Student: The binder covers a helix and a neighbouring strand on a bacterial YcfA family protein. The target sequence is MTKIPRVSAKDLIKFLNKRGFIFISQKGSHIKLRKLSPIKQTIIIPNHKIIRPGTLNNILKKVGITNQELIELLRN

The starting nanobody, numbered sequentially like the target, is EVQLVESGGGLVQAGGSLGLSCSASGLTFDISLMGWYRQAPGKQREFVARIFGDGEAKYADTVKGRFTISRDNAKNTVYLQMNSLKPEDTAVYYCSSGSVYPPAYWGQGTLVTVSS

Folding the sequences together gives this model.
Amino acid sequence: MTKIPRVSAKDLIKFLNKRGFIFISQKGSHIKLRKLSPIKQTIIIPNHKIIRPGTLNNILKKVGITNQELIELLRN
Amino acid sequence: EVQLVESGGGLVQAGGSLGLSCSASGLTFDISLMGWYRQAPGKQREFVARIFGDGEAKYADTVKGRFTISRDNAKNTVYLQMNSLKPEDTAVYYCSSGSVYPPAYWGQGTLVTVSS
């Protein structure tokens, strides 16, 4: 099992921007992103310096990204 | 509502320099991907440069080494410094935001004309 990295909201949003997610709005500390194609998908990202590992894992599962894919993309 | 407003376009001689700016509102600027595209008469809009919230920048090969993208998160502004300008750089330059492909948000554009 690949260990999930420690990432900030800024890091995760950068990765998601490469996957077609765009900024929609921010309410409090929560940022709403949306990808329209191929299937509409909306996700909420806590705007934190370190996203809790459980929260990060739930987001990655929802968007269909493995921990390994995230690690590979963040290295570049 | 996301709004992007470019400024700084104009006429410049070949070999010269010009700085563009883009003021952004309606988005969380410091985490947002910002970019520049351009469209010459009769051509499709093409990628010029992009900068992520963390400051990482990417450039089209045609401008690499001559253009520099930067951001000032305190002013919600992204910049494009264009040096060693060529007549081929003549285009309407557009500020953009959203995702790497396709950008979702666009400014009105600012015209840059490079004379020989």
């Amino acid at each position: 099992m690949t260990k999930i990295p420690r990432v900030s909201a800024k890091d995760l949003i950068k990765f998601l921007n490469k996957r077609g997610f765009i900024f929609i709005s921010q309410k409090g500390s929560h940022i709403k992103l949306r990808k329209l194609s191929p299937i509409k998908q909306t996700i909420i990202i806590p705007n934190h310096k370190i996203i809790r590992p459980g929260t990060l894992n739930n987001i990655l599962k929802k968007v269909g990204i493995t921990n390994q894919e995230l690690i590979e993309l963040l290295r570049n | 509502e996301v709004q992007l407003v470019e400024s700084g376009g104009g006429l410049v001689q070949a070999g010269g320099s010009l700085g563009l700016s883009c003021s952004a509102s309606g988005l969380t600027f410091d985490i947002s991907l910002m970019g520049w595209y351009r469209q010459a008469p009769g051509k499709q809009r093409e990628f010029v440069a992009r900068i992520f919230g963390d400051g990482e920048a990417k450039y089209a090969d045609t401008v690499k080494g001559r253009f520099t993208i930067s951001r000032d998160n305190a002013k919600n502004t992204v910049y494009l410094q264009m040096n060693s300008l060529k007549p081929e750089d003549t285009a309407v330059y557009y500020c953009s935001s959203g995702s790497v492909y396709p950008p979702a948000y666009w400014g009105q554009g600012t015209l840059v004309t490079v004379s020989s």

What holds them together?

Tutor: All structures and outcomes here are computed, not measured. The target's helix presents K10, K14, N17 and K18, and its strand I22 and F23. The binder's CDR1 lies against K10 and F23, CDR2 against K14 and K18, and CDR3 runs from N17 to the strand.

Student: What is your verdict on V100Q in CDR3: help, hindrance or neither?

Tutor: A predicted hindrance. The binder's V100 rests against the target's K18 and hydrogen-bonds to N17, backbone to backbone. Glutamine could keep that bond, but the mutant has no reliable pose, so the cause is unclear.

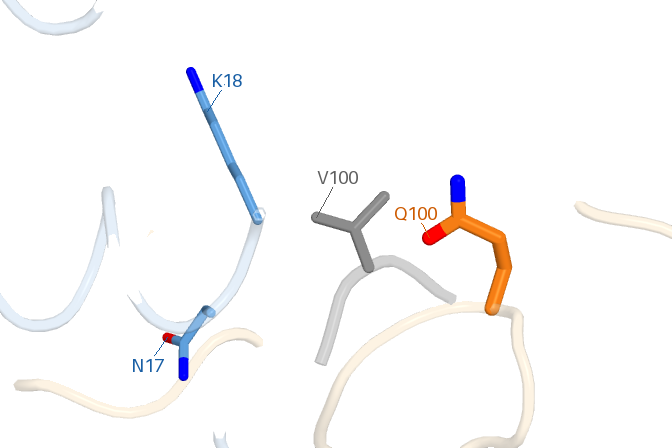
V100Q overlaid on the earlier pose by the target's N17 and K18, with the old side chain gray, the new orange and the target blue. Only one of the repeated predictions is pictured each time, with dashes for its possible hydrogen bonds; the text follows the consensus of the predictions, so the two can differ.

Student: Does Y105L, also in CDR3, give better affinity than the incumbent, our best design so far?

Tutor: No, poorer predicted affinity. Tyrosine hydrogen-bonds to the backbone of the target's F23. The mutant's placement is uncertain, but leucine has no hydroxyl, which probably costs this anchor on the strand.

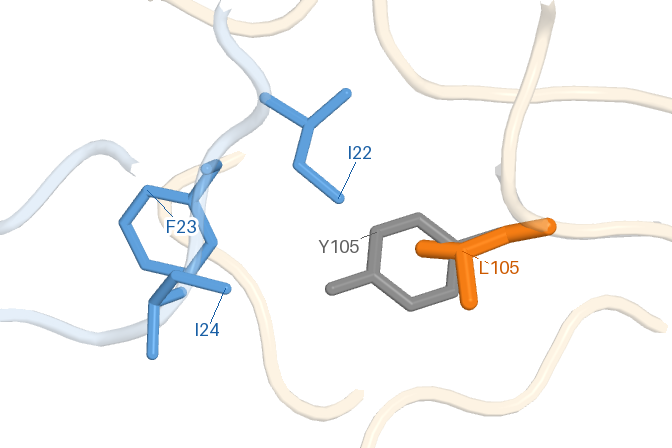
Y105L beside the target's I22, F23 and I24.

Student: With D54E in CDR2, is the complex more or less stable?

Tutor: Less stable, by prediction. Aspartate forms a salt bridge with the target's K14, despite the like charge of its D11 nearby. Glutamate keeps the charge but yields no dependable pose; perhaps it is too long.

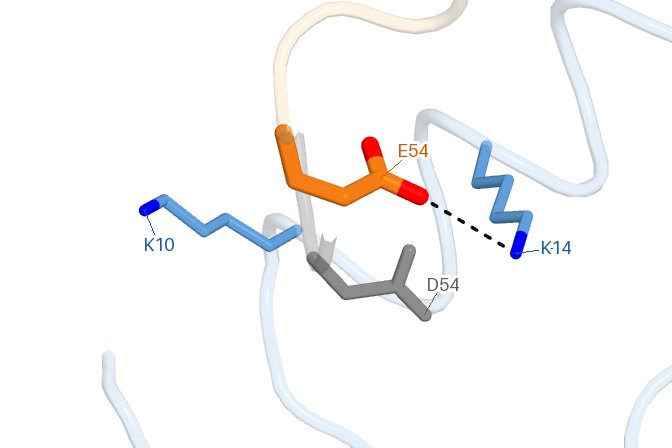
D54E near the target's K10 and K14.

Student: Do G53E, D54N and E56I in CDR2, with S99N in CDR3, help or hinder?

Tutor: They are predicted to hinder greatly. In the incumbent, G53 grazes the target's K10, D54 and E56 pair with its K14, and S99 sits against its N17 and G20. The mutant has no settled pose. Removing both acidic partners of K14 is a plausible cause, but no change is isolated.

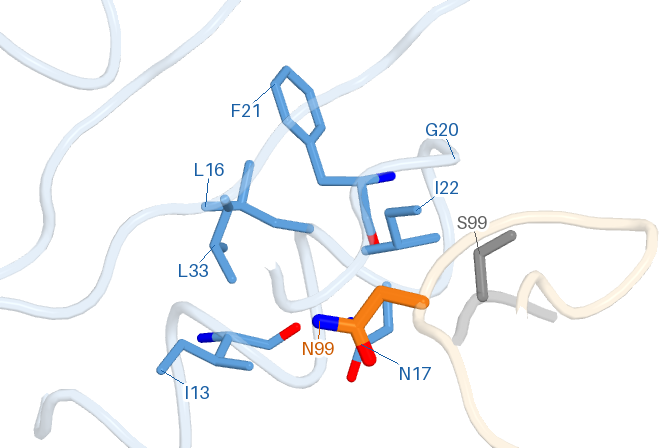
S99N overlaid on the earlier pose, near the target's N17, G20, F21 and I22.

Student: Does G53Y alone improve affinity?

Tutor: Yes, predicted affinity is better, and this becomes the incumbent. Where glycine hardly reaches the target's K10, tyrosine lies against K10, D11 and K14 and hydrogen-bonds to D11. Its ring likely suits the lysines' hydrocarbon stems. The binder's D30 also gains a salt bridge to K10, while E56 loses its packing against K14.

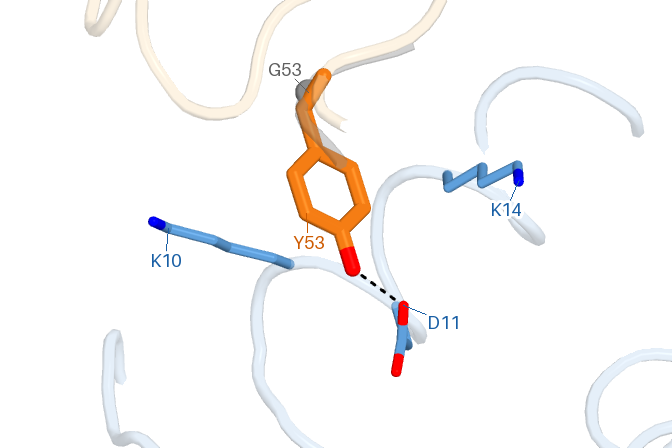
G53Y among the target's K10, D11 and K14.

Student: What would D30H in CDR1 do to stability?

Tutor: The modelled complex is far less stable, and Y53's design stays the incumbent. Histidine is mostly neutral, so it is probably a poor substitute in the salt bridge to the target's K10, though the mutant's pose is too uncertain to tell.

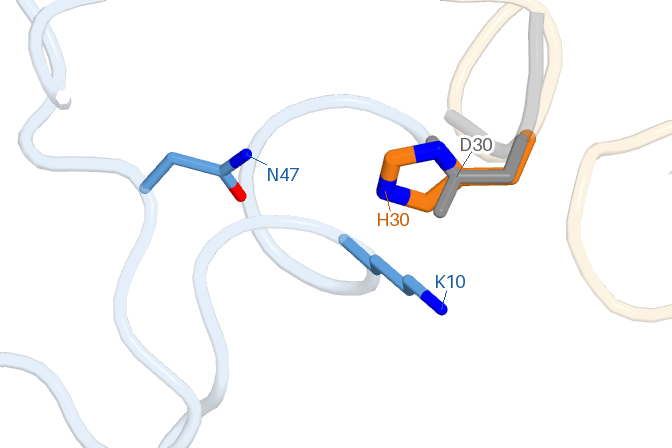
D30H overlaid on the earlier pose, near the target's K10 and N47.

Student: And your verdict on D30E?

Tutor: A large predicted hindrance. The salt bridge disappears, and glutamate only brushes the target's K10. Charge alone seems insufficient here; the acid apparently needs the right reach too.

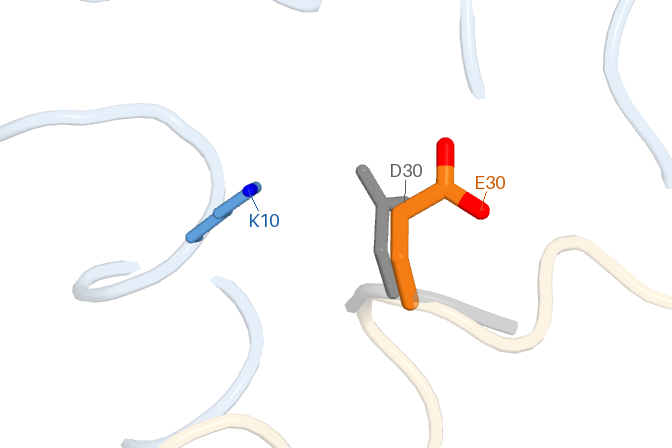
D30E beside the target's K10.

Student: Do T28S, Y53D, G98S and S99L, spread across the CDRs, give better affinity?

Tutor: No, far poorer predicted affinity. The binder's T28 touches the target's F23 and hydrogen-bonds to Q26, Y53 covers the helix, G98 skims N17 and I22, and S99 meets N17 and G20. Y53D trades the ring for an acid near the target's D11, which could repel it, but without a trustworthy pose or separate mutants the blame cannot be assigned.

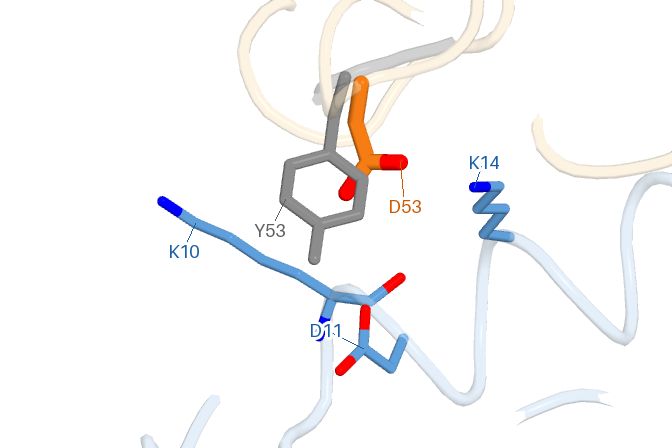
Y53D overlaid on the earlier pose by the target's K10, D11 and K14.

Student: With only S99A, is the complex more or less stable?

Tutor: Far less stable, in the prediction. Serine nestles against the target's N17 and G20, and the alanine mutant cannot be placed reliably. Only a hydroxyl is removed, so its polarity may matter, though the contacts show no hydrogen bond to explain it.

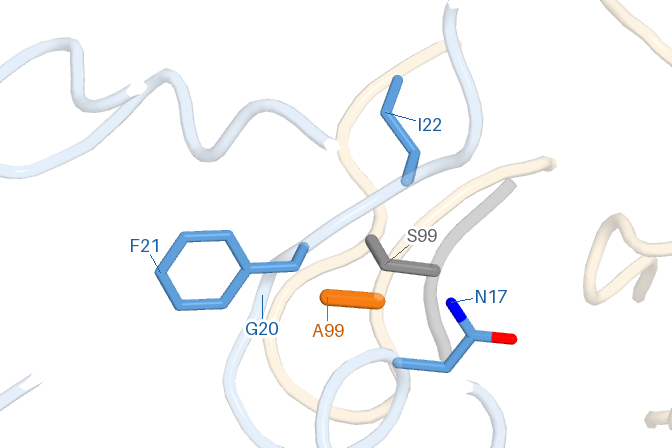
S99A near the target's N17, G20, F21 and I22.

Student: Is D54E a help or a hindrance now that Y53 is beside it?

Tutor: A large predicted hindrance. D54 still leans on the target's K14 and pairs with its charge, and glutamate again leaves the pose unresolved. Losing in both backgrounds suggests that the shorter acid fits better.

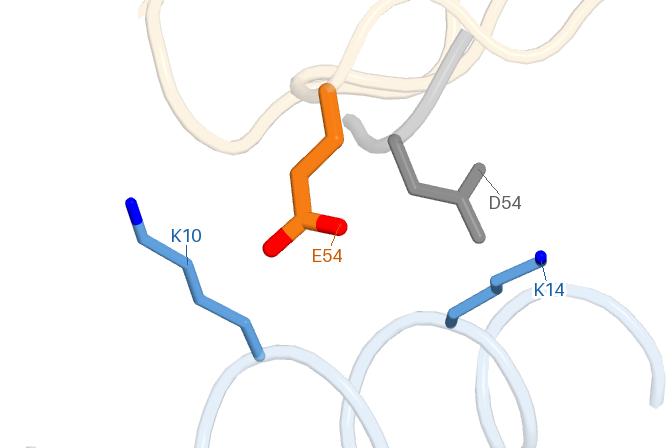
D54E with the target's K10 and K14.

Student: Do F52Y and Y53W in CDR2, with S99D and V100E in CDR3, improve affinity?

Tutor: No, predicted affinity is much poorer. The incumbent's F52 lies on the target's K14 and K18, Y53 bonds to D11, and S99 and V100 sit around N17. The mutant enlarges both rings and adds acids at close quarters. Crowding or buried charge could be responsible, but no clear pose emerges and the effects are inseparable.

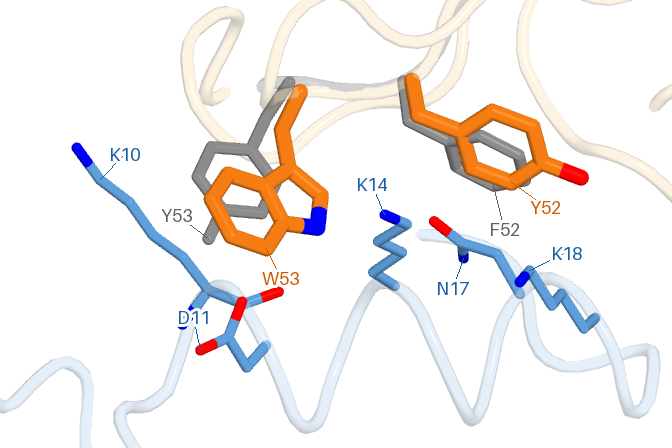
F52Y and Y53W overlaid on the earlier pose by the target's K10, D11, K14, N17 and K18.

Student: How stable is the complex with V100L?

Tutor: Far less stable, as modelled. Valine has the backbone bond to the target's N17 and contact with K18; the leucine mutant has no convincing pose. Both side chains are hydrophobic, so that property is not enough, but the contacts do not explain the loss.

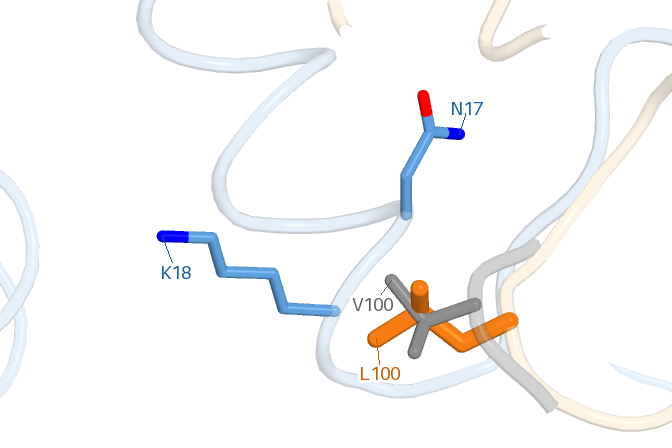
V100L beside the target's N17 and K18.

Student: What is the verdict on A104G in CDR3?

Tutor: A predicted help, and it joins Y53 in the incumbent. Alanine presses on the target's I22, whereas glycine scarcely meets it. In exchange, the binder's Y105 settles against I22 and the G98 backbone hydrogen-bonds to N17. Removing the methyl may let the loop seat itself better.

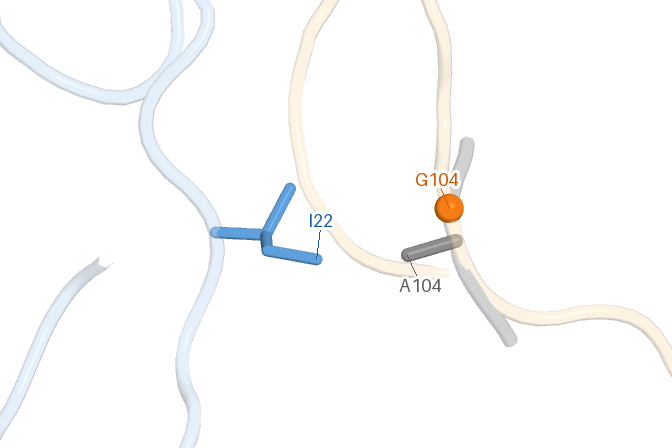
A104G beside the target's I22.

Student: Does D30S give better affinity than this incumbent?

Tutor: No, far poorer predicted affinity. Serine cannot form the salt bridge to the target's K10, and the pose becomes doubtful. Together with histidine and glutamate, this suggests that aspartate's charge and length both matter in these Y53 designs.

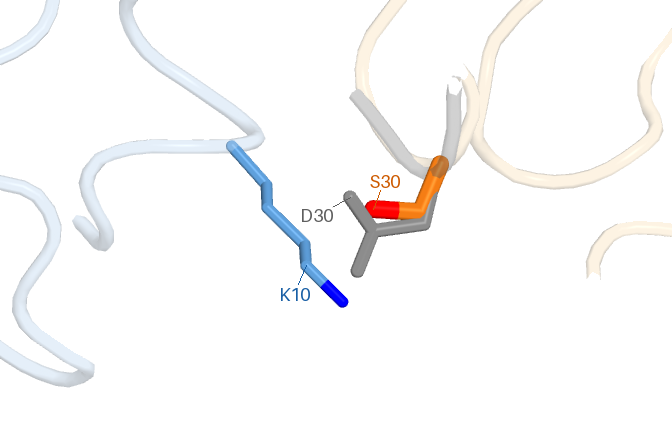
D30S overlaid on the earlier pose by the target's K10.

Student: With Y53N and K58N in CDR2, plus V100Q and P102E in CDR3, is the complex more or less stable?

Tutor: More stable, by prediction, and all four are carried forward. N53 gives up tyrosine's contacts with the target's D11 and K14 but stays against K10, with hydrogen bonds involving each residue's backbone. Q100 keeps valine's contacts. Position 58 has no steady contact before or after, and 102 still only skims the target's I22.

Elsewhere, the binder's E56 regains packing on K14 and adds a salt bridge to K18, and Y101 meets R19. The D30 salt bridge, the G98 bond and Y105's contact with I22 are lost. The binder's more negative charge may suit this basic helix, but no single change can claim the gain.

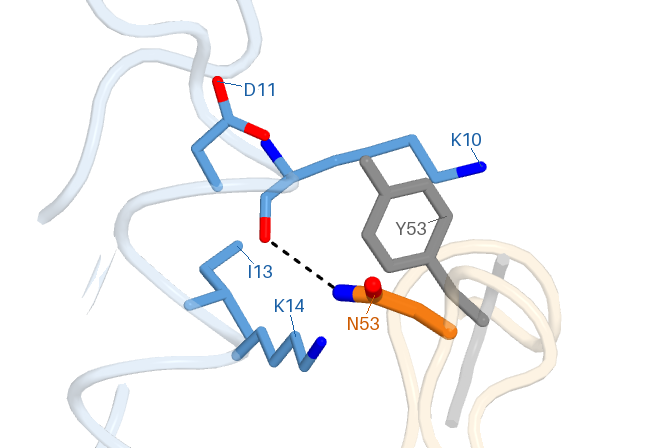
Y53N among the target's K10, D11, I13 and K14.

Student: Does reverting with Q100V help or hinder?

Tutor: Neither, really: predicted binding is about equal, and Q100 stays. Both residues bond to the target's N17 backbone and touch K18, although the binder's E56 loses its bridge to K18. So glutamine probably does not drive the previous gain, and its cost in the starting design depends on context.

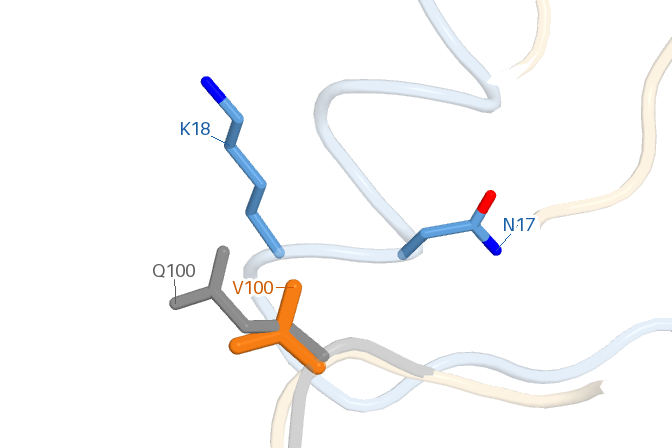
Q100V beside the target's N17 and K18.

Student: Do N53G, E56D, S99T and Q100V together give better affinity?

Tutor: No, far poorer predicted affinity. G53 loses the hydrogen bonds to the target's K10. The shorter D56 pairs with K14 but not K18, and T99 shifts from N17 and G20 to G20, F21 and I22. V100 keeps the usual contacts. The binder's Y101 gains a bond to the K18 backbone and Y105 meets I22, but D54 comes near the like charge of the target's D11. Since Q100V alone is neutral, suspicion falls on the other changes, singly or combined.

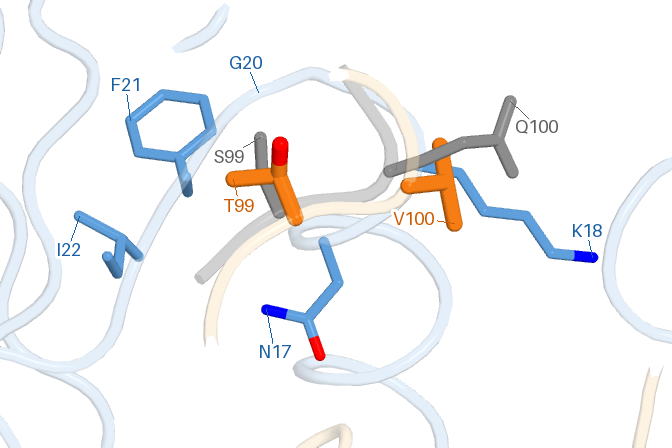
S99T and Q100V near the target's N17, K18, G20, F21 and I22.

Student: Which design is best overall?

Tutor: The incumbent, which differs from the start by G53N, K58N, V100Q, P102E and A104G. It is predicted to bind far better, with moderate confidence in its interface. Its sequence is EVQLVESGGGLVQAGGSLGLSCSASGLTFDISLMGWYRQAPGKQREFVARIFNDGEANYADTVKGRFTISRDNAKNTVYLQMNSLKPEDTAVYYCSSGSQYEPGYWGQGTLVTVSS

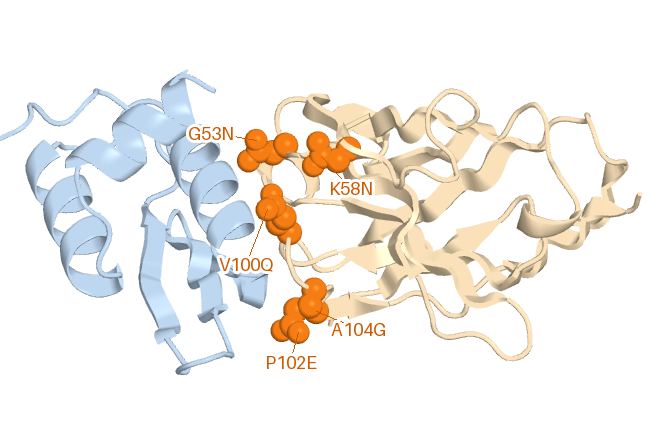
The whole final complex, with the target pale blue, the binder pale orange and side chains that differ from the start as orange spheres.

Student: So what does this target want from a binder?

Tutor: The predictions favor acids facing the helix's lysines: aspartate at binder position 54 for K14, and glutamate at 56 reaching K14 and K18. Position 53 does well engaging K10, with tyrosine or, amid other changes, asparagine. In CDR3 they favor serine at 99, valine or, in the final setting, glutamine at 100, glycine at 104, and tyrosine at 105 to hold the F23 backbone.

The binder's L27, T28, I31, L33 and F52 supply largely hydrophobic packing across the helix and strand, though none is tested alone. The predictions argue against lengthening D54, putting alanine at 99 or leucine at 100 or 105, and replacing D30, at least while it pairs with the target's K10. Even conservative swaps can be costly on this surface, where reach and shape appear to matter as much as charge.